Fitting a nanobody against a helix and a strand

A protein surface that mixes small hydrophobic side chains, exposed backbone and a few charges poses an awkward chemical problem. A binder must cover the nonpolar parts without crowding them, while finding partners for the polar groups it takes away from water. The target here, a putative restriction endonuclease domain-containing protein from Bryobacterales, offered such a surface across a helix and neighboring strands, and the binder was a nanobody. All structures and binding effects below were computed, and only experiments could confirm them.

Target sequence: MDASDPDQYLRGAPELVIEVKSPSNTRRQLQELAALCLANGALEFWIVDPDASNVSVVRAEGSAVVYASGSCIPLAPFRGGELAVDEIFG

Starting nanobody: QVQLVESGGGLVQAGGSLTLSCVASGRTSSILGMGWFRQAPGKEREFVAAIDWDLGFPNYADSVKGRFTISRDDAKNTVYLQMNSLKPEETAVYYCAAQRSTYDPRSVGLYDYWGQGTQVTVSS

Predicted complex (target, then binder):
Amino acid sequence: MDASDPDQYLRGAPELVIEVKSPSNTRRQLQELAALCLANGALEFWIVDPDASNVSVVRAEGSAVVYASGSCIPLAPFRGGELAVDEIFG
Amino acid sequence: QVQLVESGGGLVQAGGSLTLSCVASGRTSSILGMGWFRQAPGKEREFVAAIDWDLGFPNYADSVKGRFTISRDDAKNTVYLQMNSLKPEETAVYYCAAQRSTYDPRSVGLYDYWGQGTQVTVSS
Repeated sequence: MDASDPDQYLRGAPELVIEVKSPSNTRRQLQELAALCLANGALEFWIVDPDASNVSVVRAEGSAVVYASGSCIPLAPFRGGELAVDEIFG
Repeated sequence: QVQLVESGGGLVQAGGSLTLSCVASGRTSSILGMGWFRQAPGKEREFVAAIDWDLGFPNYADSVKGRFTISRDDAKNTVYLQMNSLKPEETAVYYCAAQRSTYDPRSVGLYDYWGQGTQVTVSS
């Protein structure tokens, strides 16, 4: 992360936090991290699951929206446009 | 295909509690989330609560927040709706529903599978 951005995430700002799901993180740990990040200013918290080939997008006021293979993630809160899930997993 | 079977409906006095269950069977590995809708006579089907299948993030209609709790049992492919402090206006048929290709809990048109419904009657 950029040292001028104190949050140590992708751009050092709280707008978007991305975690890659692994065997070492539990459901509870991911739920708690999402709540923490969103309470501290993140707009979205993304959970990337390489085994299931999907992305869960968690927002402060709502539940997760899950985007699976063949769908696209809107980037409206950021720079607009969308990101195809299949481009993430390749 | 996926089959959804609700249970737990019935008659309860105002202020009482009920737990609804929904068991999913069939090709359940593709389910991304499940939820509950309700429909009173002469009204449109309305969202109550939903939960994503893997990580369990809940979503609730504003009218039920703090009184209803949605949860799931991974081992049984079952979603539960615990309904506390029930009001007479919550009398309705409650439907379980599931999404498989995308999960957006409040988008009724994205639910691919629906149960037959279970009646909940809240008497005053």

Residues are numbered sequentially along each chain, not by an antibody convention. In the starting model, the binder's second complementarity-determining loop (CDR2) reached between the target's helix and strands, while CDR1 and CDR3 met the strand carrying target Val66. Binder Asp54 and Asp74 formed salt bridges with target Lys21 and Arg27, respectively. Each round tested substitutions on the template, meaning the best design so far.

Round 1 changed leucine 55 to phenylalanine in CDR2, and predicted binding was weaker. The leucine had rested against target Arg27 and Ile47, with a backbone hydrogen bond to target Gln31. The variant could not be placed reliably, so its contacts were unknown. A rigid ring may have been too bulky for this space between helix and strand.

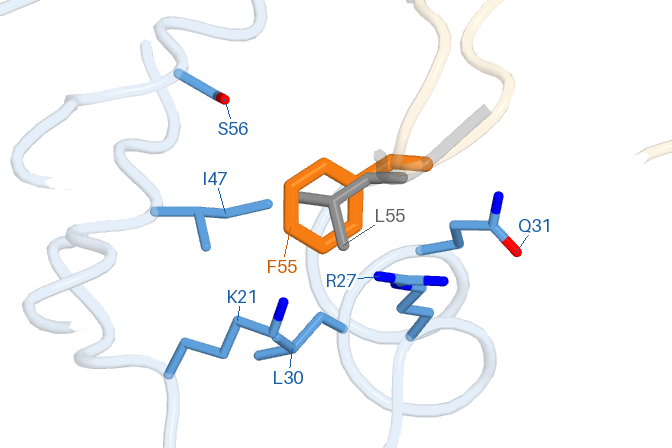
Leucine 55 to phenylalanine near target Arg27, Gln31 and Ile47, with the old side chain in gray, the new one in orange and target residues in blue. Here and below, any dashes link polar atoms that lie close in one sampled model; the description keeps to bonds found in a majority of the models.

In round 2, leucine 32 to tyrosine in CDR1 gave a design predicted to bind more weakly. Leu32 had made a nonpolar contact with target Val66. With the larger, partly polar tyrosine, no dependable binding arrangement emerged, which left the cause uncertain.

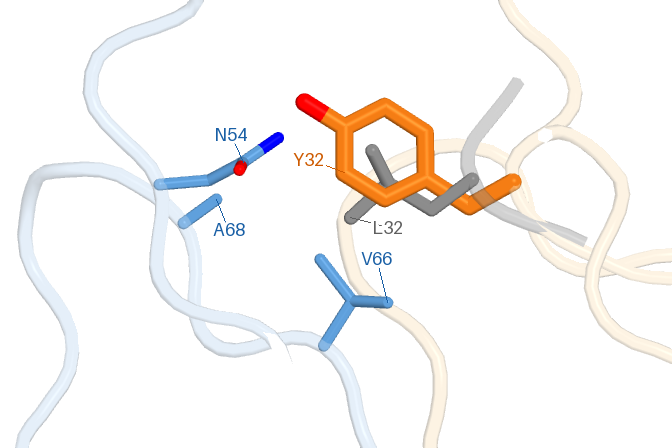
Leucine 32 to tyrosine beside target Asn54, Val66 and Ala68.

Round 3 took phenylalanine 57 to isoleucine in CDR2 and lowered the predicted affinity. The ring had spanned target Gln31 and Ala34 on the helix and Ile47, Val58 and Ala64 on the strands. Isoleucine is also hydrophobic, but probably lacked the breadth to bridge them, although the model was too uncertain to show this.

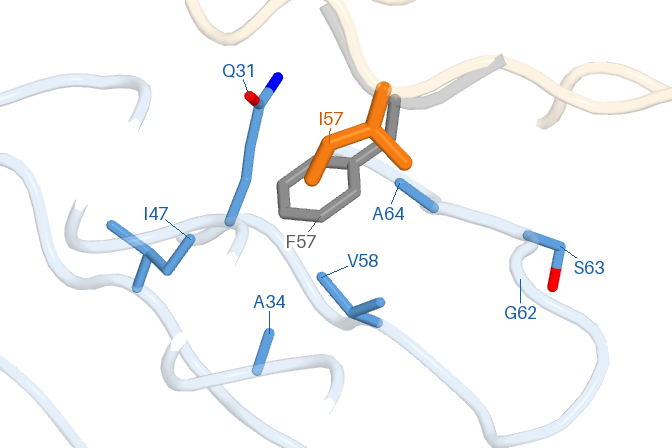
Phenylalanine 57 to isoleucine among target Gln31, Ala34, Ile47, Val58 and Ala64.

With tyrosine 103 to valine in CDR3, round 4 was predicted to bind more weakly. Tyr103 had lain against target Ala64 and Val66, its backbone hydrogen-bonded to that of Val66. The variant found no convincing position on the target. Valine retains the same backbone groups, so the missing ring was the likelier problem.

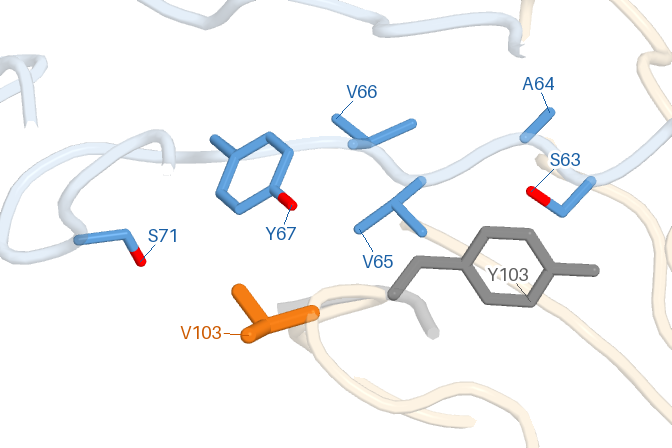
Tyrosine 103 to valine alongside target Ala64, Val65 and Val66.

Round 5 changed leucine 32 to proline, and predicted binding stayed about the same. Proline still leaned on target Val66, and binder Leu55 picked up a contact with target Leu30. A compact nonpolar residue apparently sufficed at this CDR1 position, but brought no advantage, so the starting design remained the template.

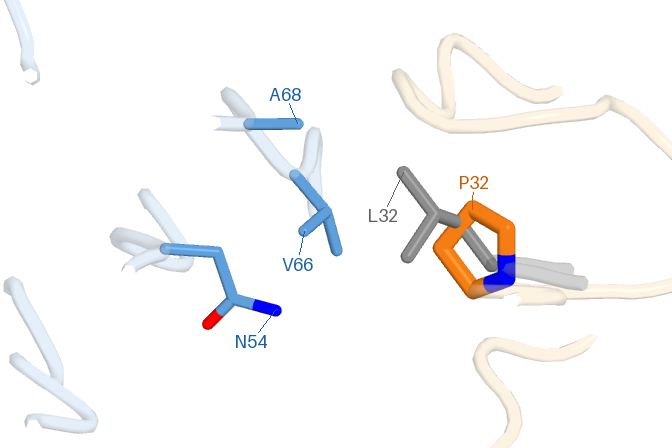
Leucine 32 to proline near target Asn54, Val66 and Ala68.

The substitution in round 6 was methionine 34 to valine in CDR1, and the design was predicted to bind more tightly. Neither residue touched the target consistently, and binder Leu55 actually lost its packing against target Arg27. The contacts therefore did not explain the gain, though valine may have altered how the loops were supported. Val34 entered the template.

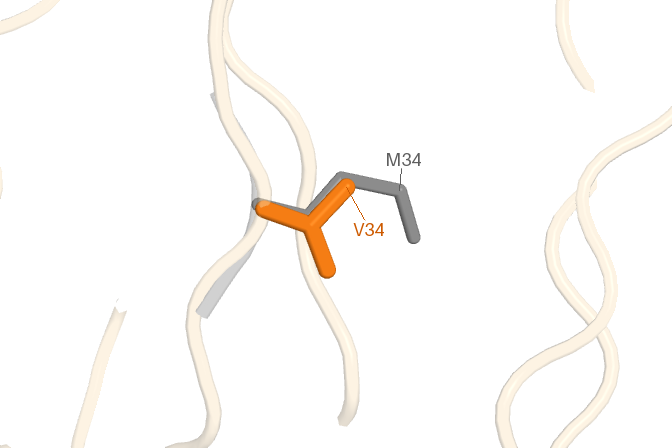
Methionine 34 to valine, with no target residue close enough to be drawn.

Round 7 combined glycine 56 to serine and proline 58 to glycine in CDR2 with threonine 102 to tyrosine in CDR3. Predicted binding was much weaker. In the template, Gly56 had a backbone hydrogen bond to target Gln31, Pro58 grazed target Gly62 and Ser63, and Thr102 hydrogen-bonded to the backbone of target Val66. The variant had no trustworthy placement. Exchanging glycines and prolines can reshape a loop, and tyrosine adds bulk, but no one substitution could be blamed.

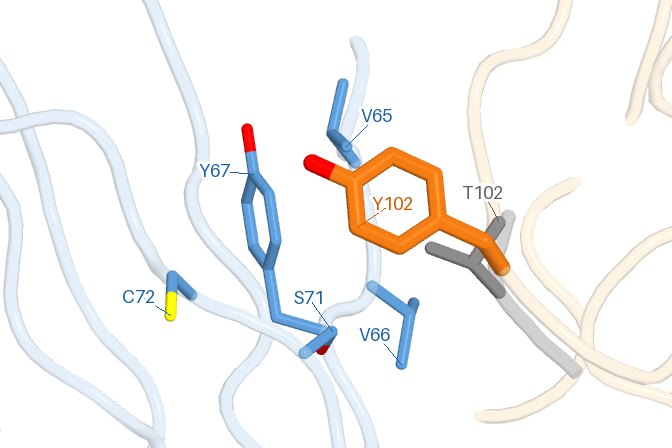
Threonine 102 to tyrosine near target Val65, Val66 and Tyr67, with the variant laid onto the earlier design's pose.

Round 8 tried leucine 32 to tyrosine on the template containing Val34, and predicted affinity fell. This time the tyrosine could be seen against target Ala68 as well as Val66, where leucine had packed only on the latter. Touching more of the target was thus no guarantee of a better design, and these contacts did not reveal the cost.

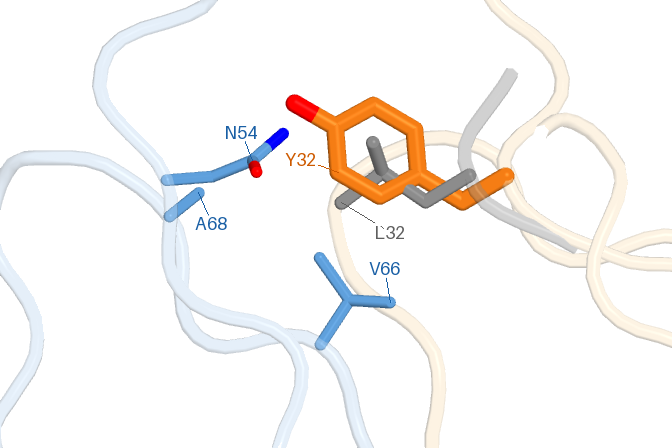
Leucine 32 to tyrosine next to target Val66 and Ala68.

Phenylalanine 57 to isoleucine was repeated in round 9, where the design was predicted to bind far more weakly. In this template the ring had covered target Ser63 along with its earlier partners. Isoleucine again left the complex poorly defined, reinforcing the inference that hydrophobicity alone could not replace the ring's shape.

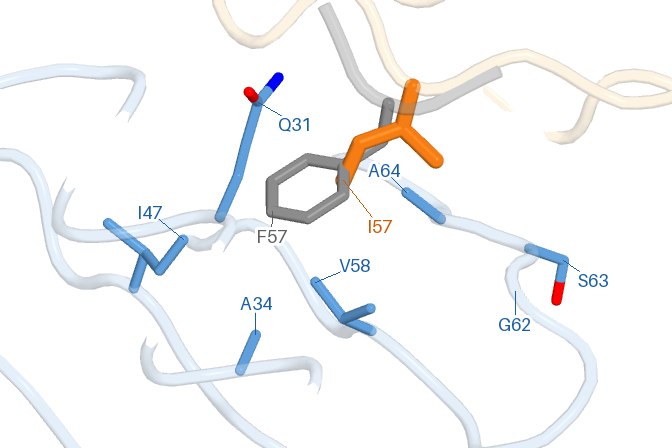
Phenylalanine 57 to isoleucine facing target Gln31, Ile47, Val58 and Ser63.

Round 10 changed phenylalanine 57 to leucine, giving weaker predicted binding. Leucine still reached target Gln31, Val58 and Ser63, but no longer Ala34, Ile47 or Ala64. Binder Asp52 gained packing on target Ala64, while binder Gly56 lost its hydrogen bond to target Gln31. Like isoleucine, leucine seemed too small to fill this patch, and Phe57 stayed.

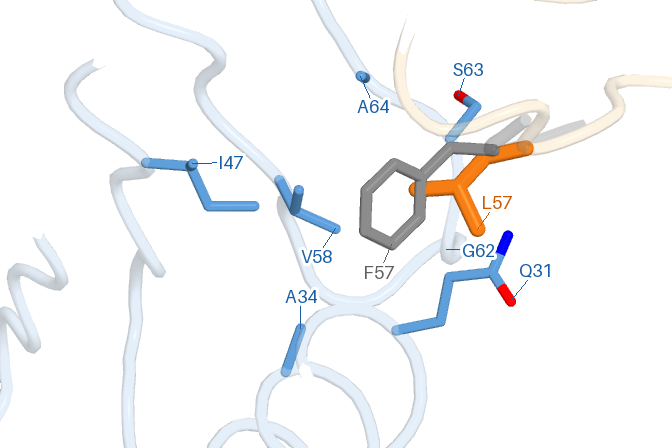
Leucine replacing phenylalanine 57 among target Gln31, Ala34, Ile47, Val58 and Ala64.

In round 11, threonine 102 to glycine made predicted binding stronger. The threonine's hydrogen bond to the backbone of target Val66 disappeared, and glycine only brushed that residue. Binder Leu32 also lost its packing on Val66, and binder Gly56 its bond to target Gln31. Such losses could not account for an improvement. One possibility was that glycine, with its wider range of backbone angles, let CDR3 settle with less strain. Gly102 was carried forward with Val34.

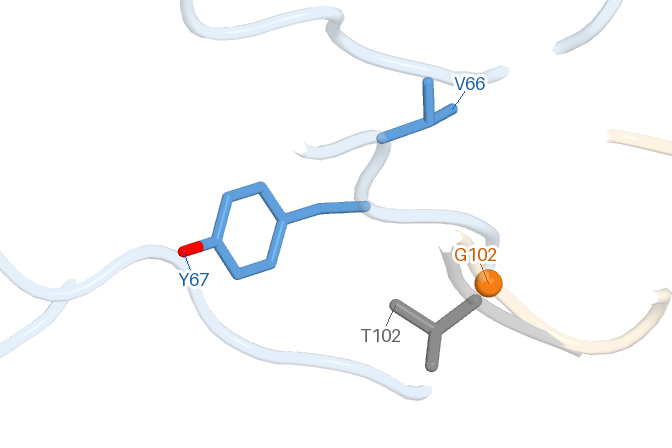
Threonine 102 to glycine beside target Val66 and Tyr67.

Round 12 tested aspartate 52 to threonine in CDR2, and the variant was predicted to bind more weakly. Aspartate had only skimmed target Ala64 and Val66, whereas threonine packed against Val66. Binder Asn59 traded its hydrogen bond with target Ser63 for one to the backbone of target Ala64, also packing there, and binder Asp104 lost its packing on target Val65. Removing a charge beside nonpolar residues looked reasonable, but the rearrangement as a whole did not pay on this template.

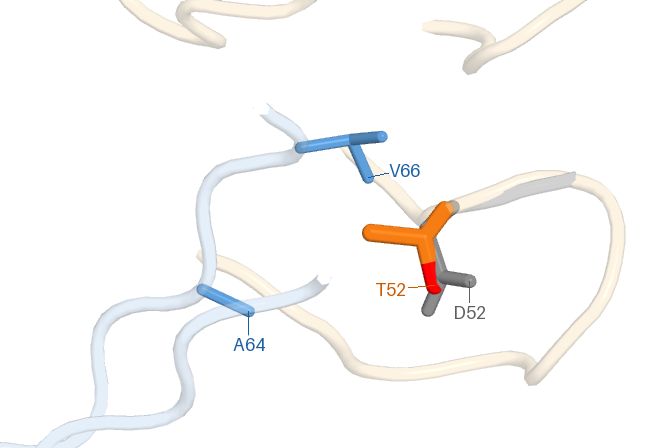
Aspartate 52 to threonine near target Ala64 and Val66.

Round 13 made neighboring substitutions in CDR3: serine 101 to lysine, glycine 102 to threonine and tyrosine 103 to phenylalanine. Together they weakened predicted binding. Lys101, like the serine, made only glancing contact with target Ala68. Thr102 restored the hydrogen bond to the backbone of target Val66, and Phe103 kept the backbone bond and packing with Val66 but lost target Ala64. Undoing the favorable glycine may have contributed, although the effects could not be separated.

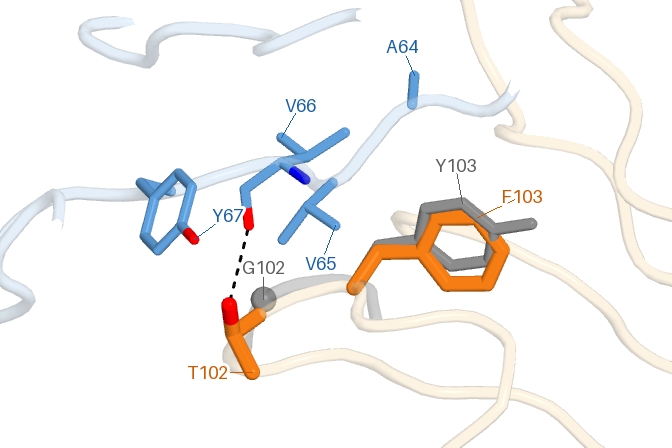
Tyrosine 103 to phenylalanine and glycine 102 to threonine along target Ala64, Val65, Val66 and Tyr67.

For leucine 55 to valine, in round 14, predicted binding was far weaker. Leu55 had packed against target Ile47 and hydrogen-bonded through its backbone to target Gln31, and the variant could not be positioned with any certainty. Valine is shorter and branches next to the backbone. Since the larger phenylalanine had also fared poorly, the site appeared to select for leucine's particular length and shape.

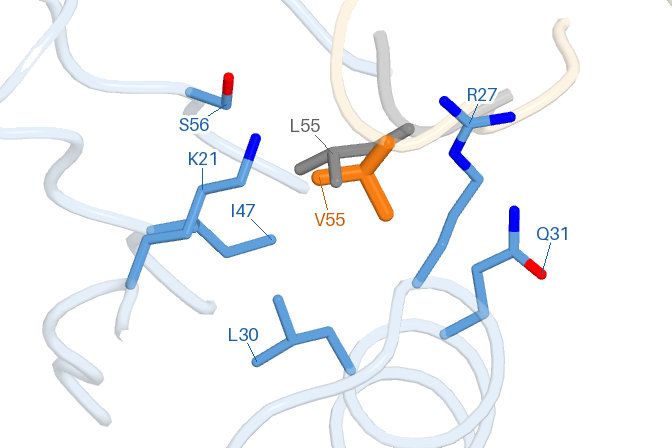
Leucine 55 to valine near target Leu30, Gln31 and Ile47.

Round 15 joined leucine 55 to isoleucine and proline 58 to alanine in CDR2 with proline 105 to aspartate in CDR3. This design was predicted to bind much more weakly. Leu55 had engaged target Gln31 and Ile47, while Pro58 lightly touched target Gly62 and Ser63, and Pro105 target Ala64 and Val65. No credible complex was obtained. Altered branching, looser loops or a new charge beside nonpolar residues could each have been responsible.

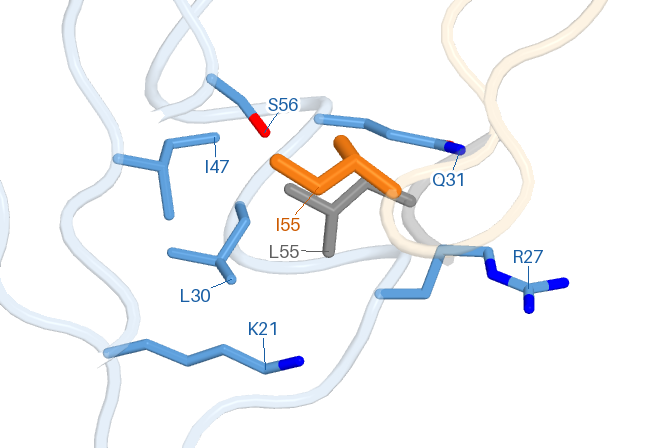
Leucine 55 to isoleucine near target Gln31 and Ile47, with the variant laid onto the earlier design's pose.

In round 16, tyrosine 103 to histidine sharply reduced the predicted affinity. Histidine merely grazed target Val65, Val66 and Ser71, losing both the tyrosine's packing and its backbone bond to Val66. Binder Asn59 gained a bond to the backbone of target Ala64, but binder Asp104 lost its packing on Val65. Together with the valine result, this suggested that the position needed a large, mostly nonpolar ring to hold the backbone against the strand.

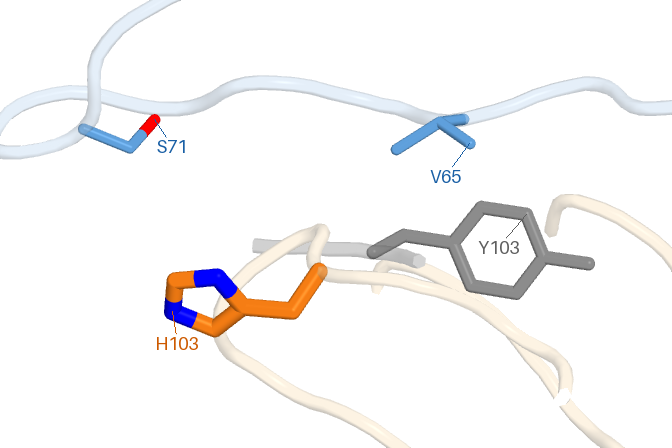
Tyrosine 103 to histidine near target Val65 and Ser71, with the old binder laid onto the new pose.

Round 17 combined aspartate 52 to threonine, tyrosine 103 to phenylalanine and, also in CDR3, valine 108 to isoleucine. The design was predicted to bind more tightly. Thr52 now packed on both target Ala64 and Val66, while Phe103 gave up Ala64 but kept its packing and backbone bond with Val66. Position 108 had no lasting target contact before or after. Binder Leu55 gained target Leu30, and binder Asn59 and Asp104 changed contacts as in round 12.

Threonine had been unfavorable alone, so its surroundings evidently mattered. It may have taken over the surface of target Ala64 vacated by the tyrosine, but a contribution from Ile108 could not be excluded. All three substitutions entered the template.

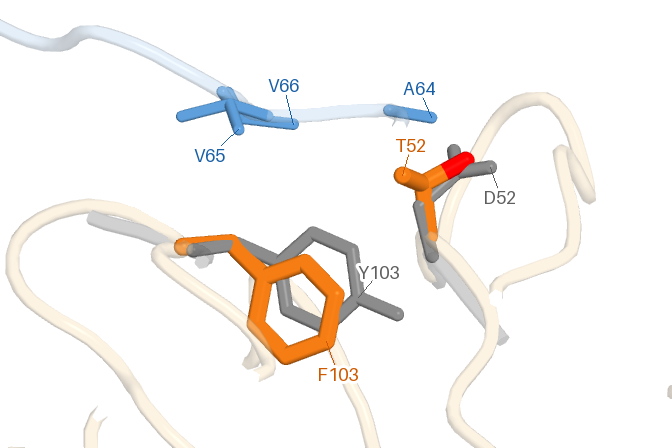
Tyrosine 103 to phenylalanine and aspartate 52 to threonine beside target Ala64, Val65 and Val66.

Round 18 introduced leucine 32 to methionine, leucine 55 to proline and aspartate 104 to arginine, one in each loop, and predicted binding was far weaker. The binder shifted, and none of the new residues held a contact with the target. Leu32 and Asp104 had touched it only lightly, but Leu55 had engaged target Leu30, Gln31 and Ile47. Binder Asp54 also lost its backbone bond to target Arg27, and binder Phe57 its packing on target Ala64. Proline, which lacks a backbone NH, was a plausible culprit, but was not tested alone.

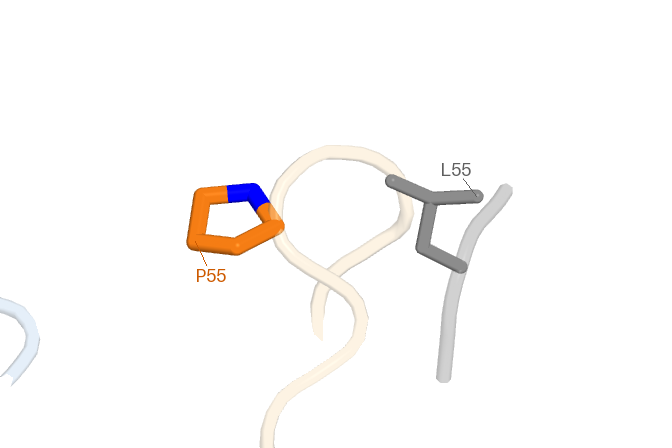
Leucine 55 to proline, with the old binder laid onto the new pose and no target residue close enough to be drawn.

The best design overall came from round 17 and carried Val34, Thr52, Gly102, Phe103 and Ile108. It was predicted to bind far more tightly than the starting nanobody, and its modelled interface was well defined.

Final nanobody: QVQLVESGGGLVQAGGSLTLSCVASGRTSSILGVGWFRQAPGKEREFVAAITWDLGFPNYADSVKGRFTISRDDAKNTVYLQMNSLKPEETAVYYCAAQRSGFDPRSIGLYDYWGQGTQVTVSS

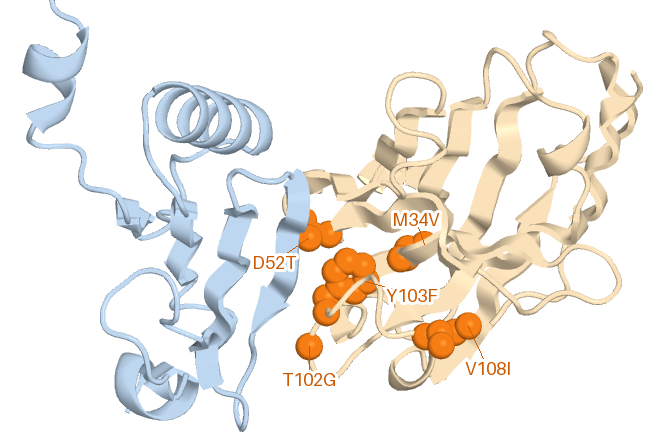
The whole final complex, with the target in pale blue, the binder in pale orange and side chains that differ from the start as orange spheres.

For this target, the predictions favored a closely fitted hydrophobic pair in CDR2: Leu55 against target Leu30 and Ile47, with its backbone bonded to target Gln31, and Phe57 spanning helix and strands. Along the strand, they favored tyrosine or phenylalanine at binder position 103, paired backbone to backbone with target Val66, and glycine just before it. Threonine suited binder position 52 only in the company of Phe103 and Ile108, and valine was preferred to methionine at 34 despite lying away from the target. Binder Asn59 and Pro105 completed the strand contacts. The salt bridges from binder Asp54 and Asp74 persisted, though their importance was never tested.

The predictions argued against replacing Leu55, putting aliphatic residues at 57, using valine or histidine at 103, or placing tyrosine at 32. They also cautioned against judging a design by added contacts, since shape and the combination of residues appeared to matter more.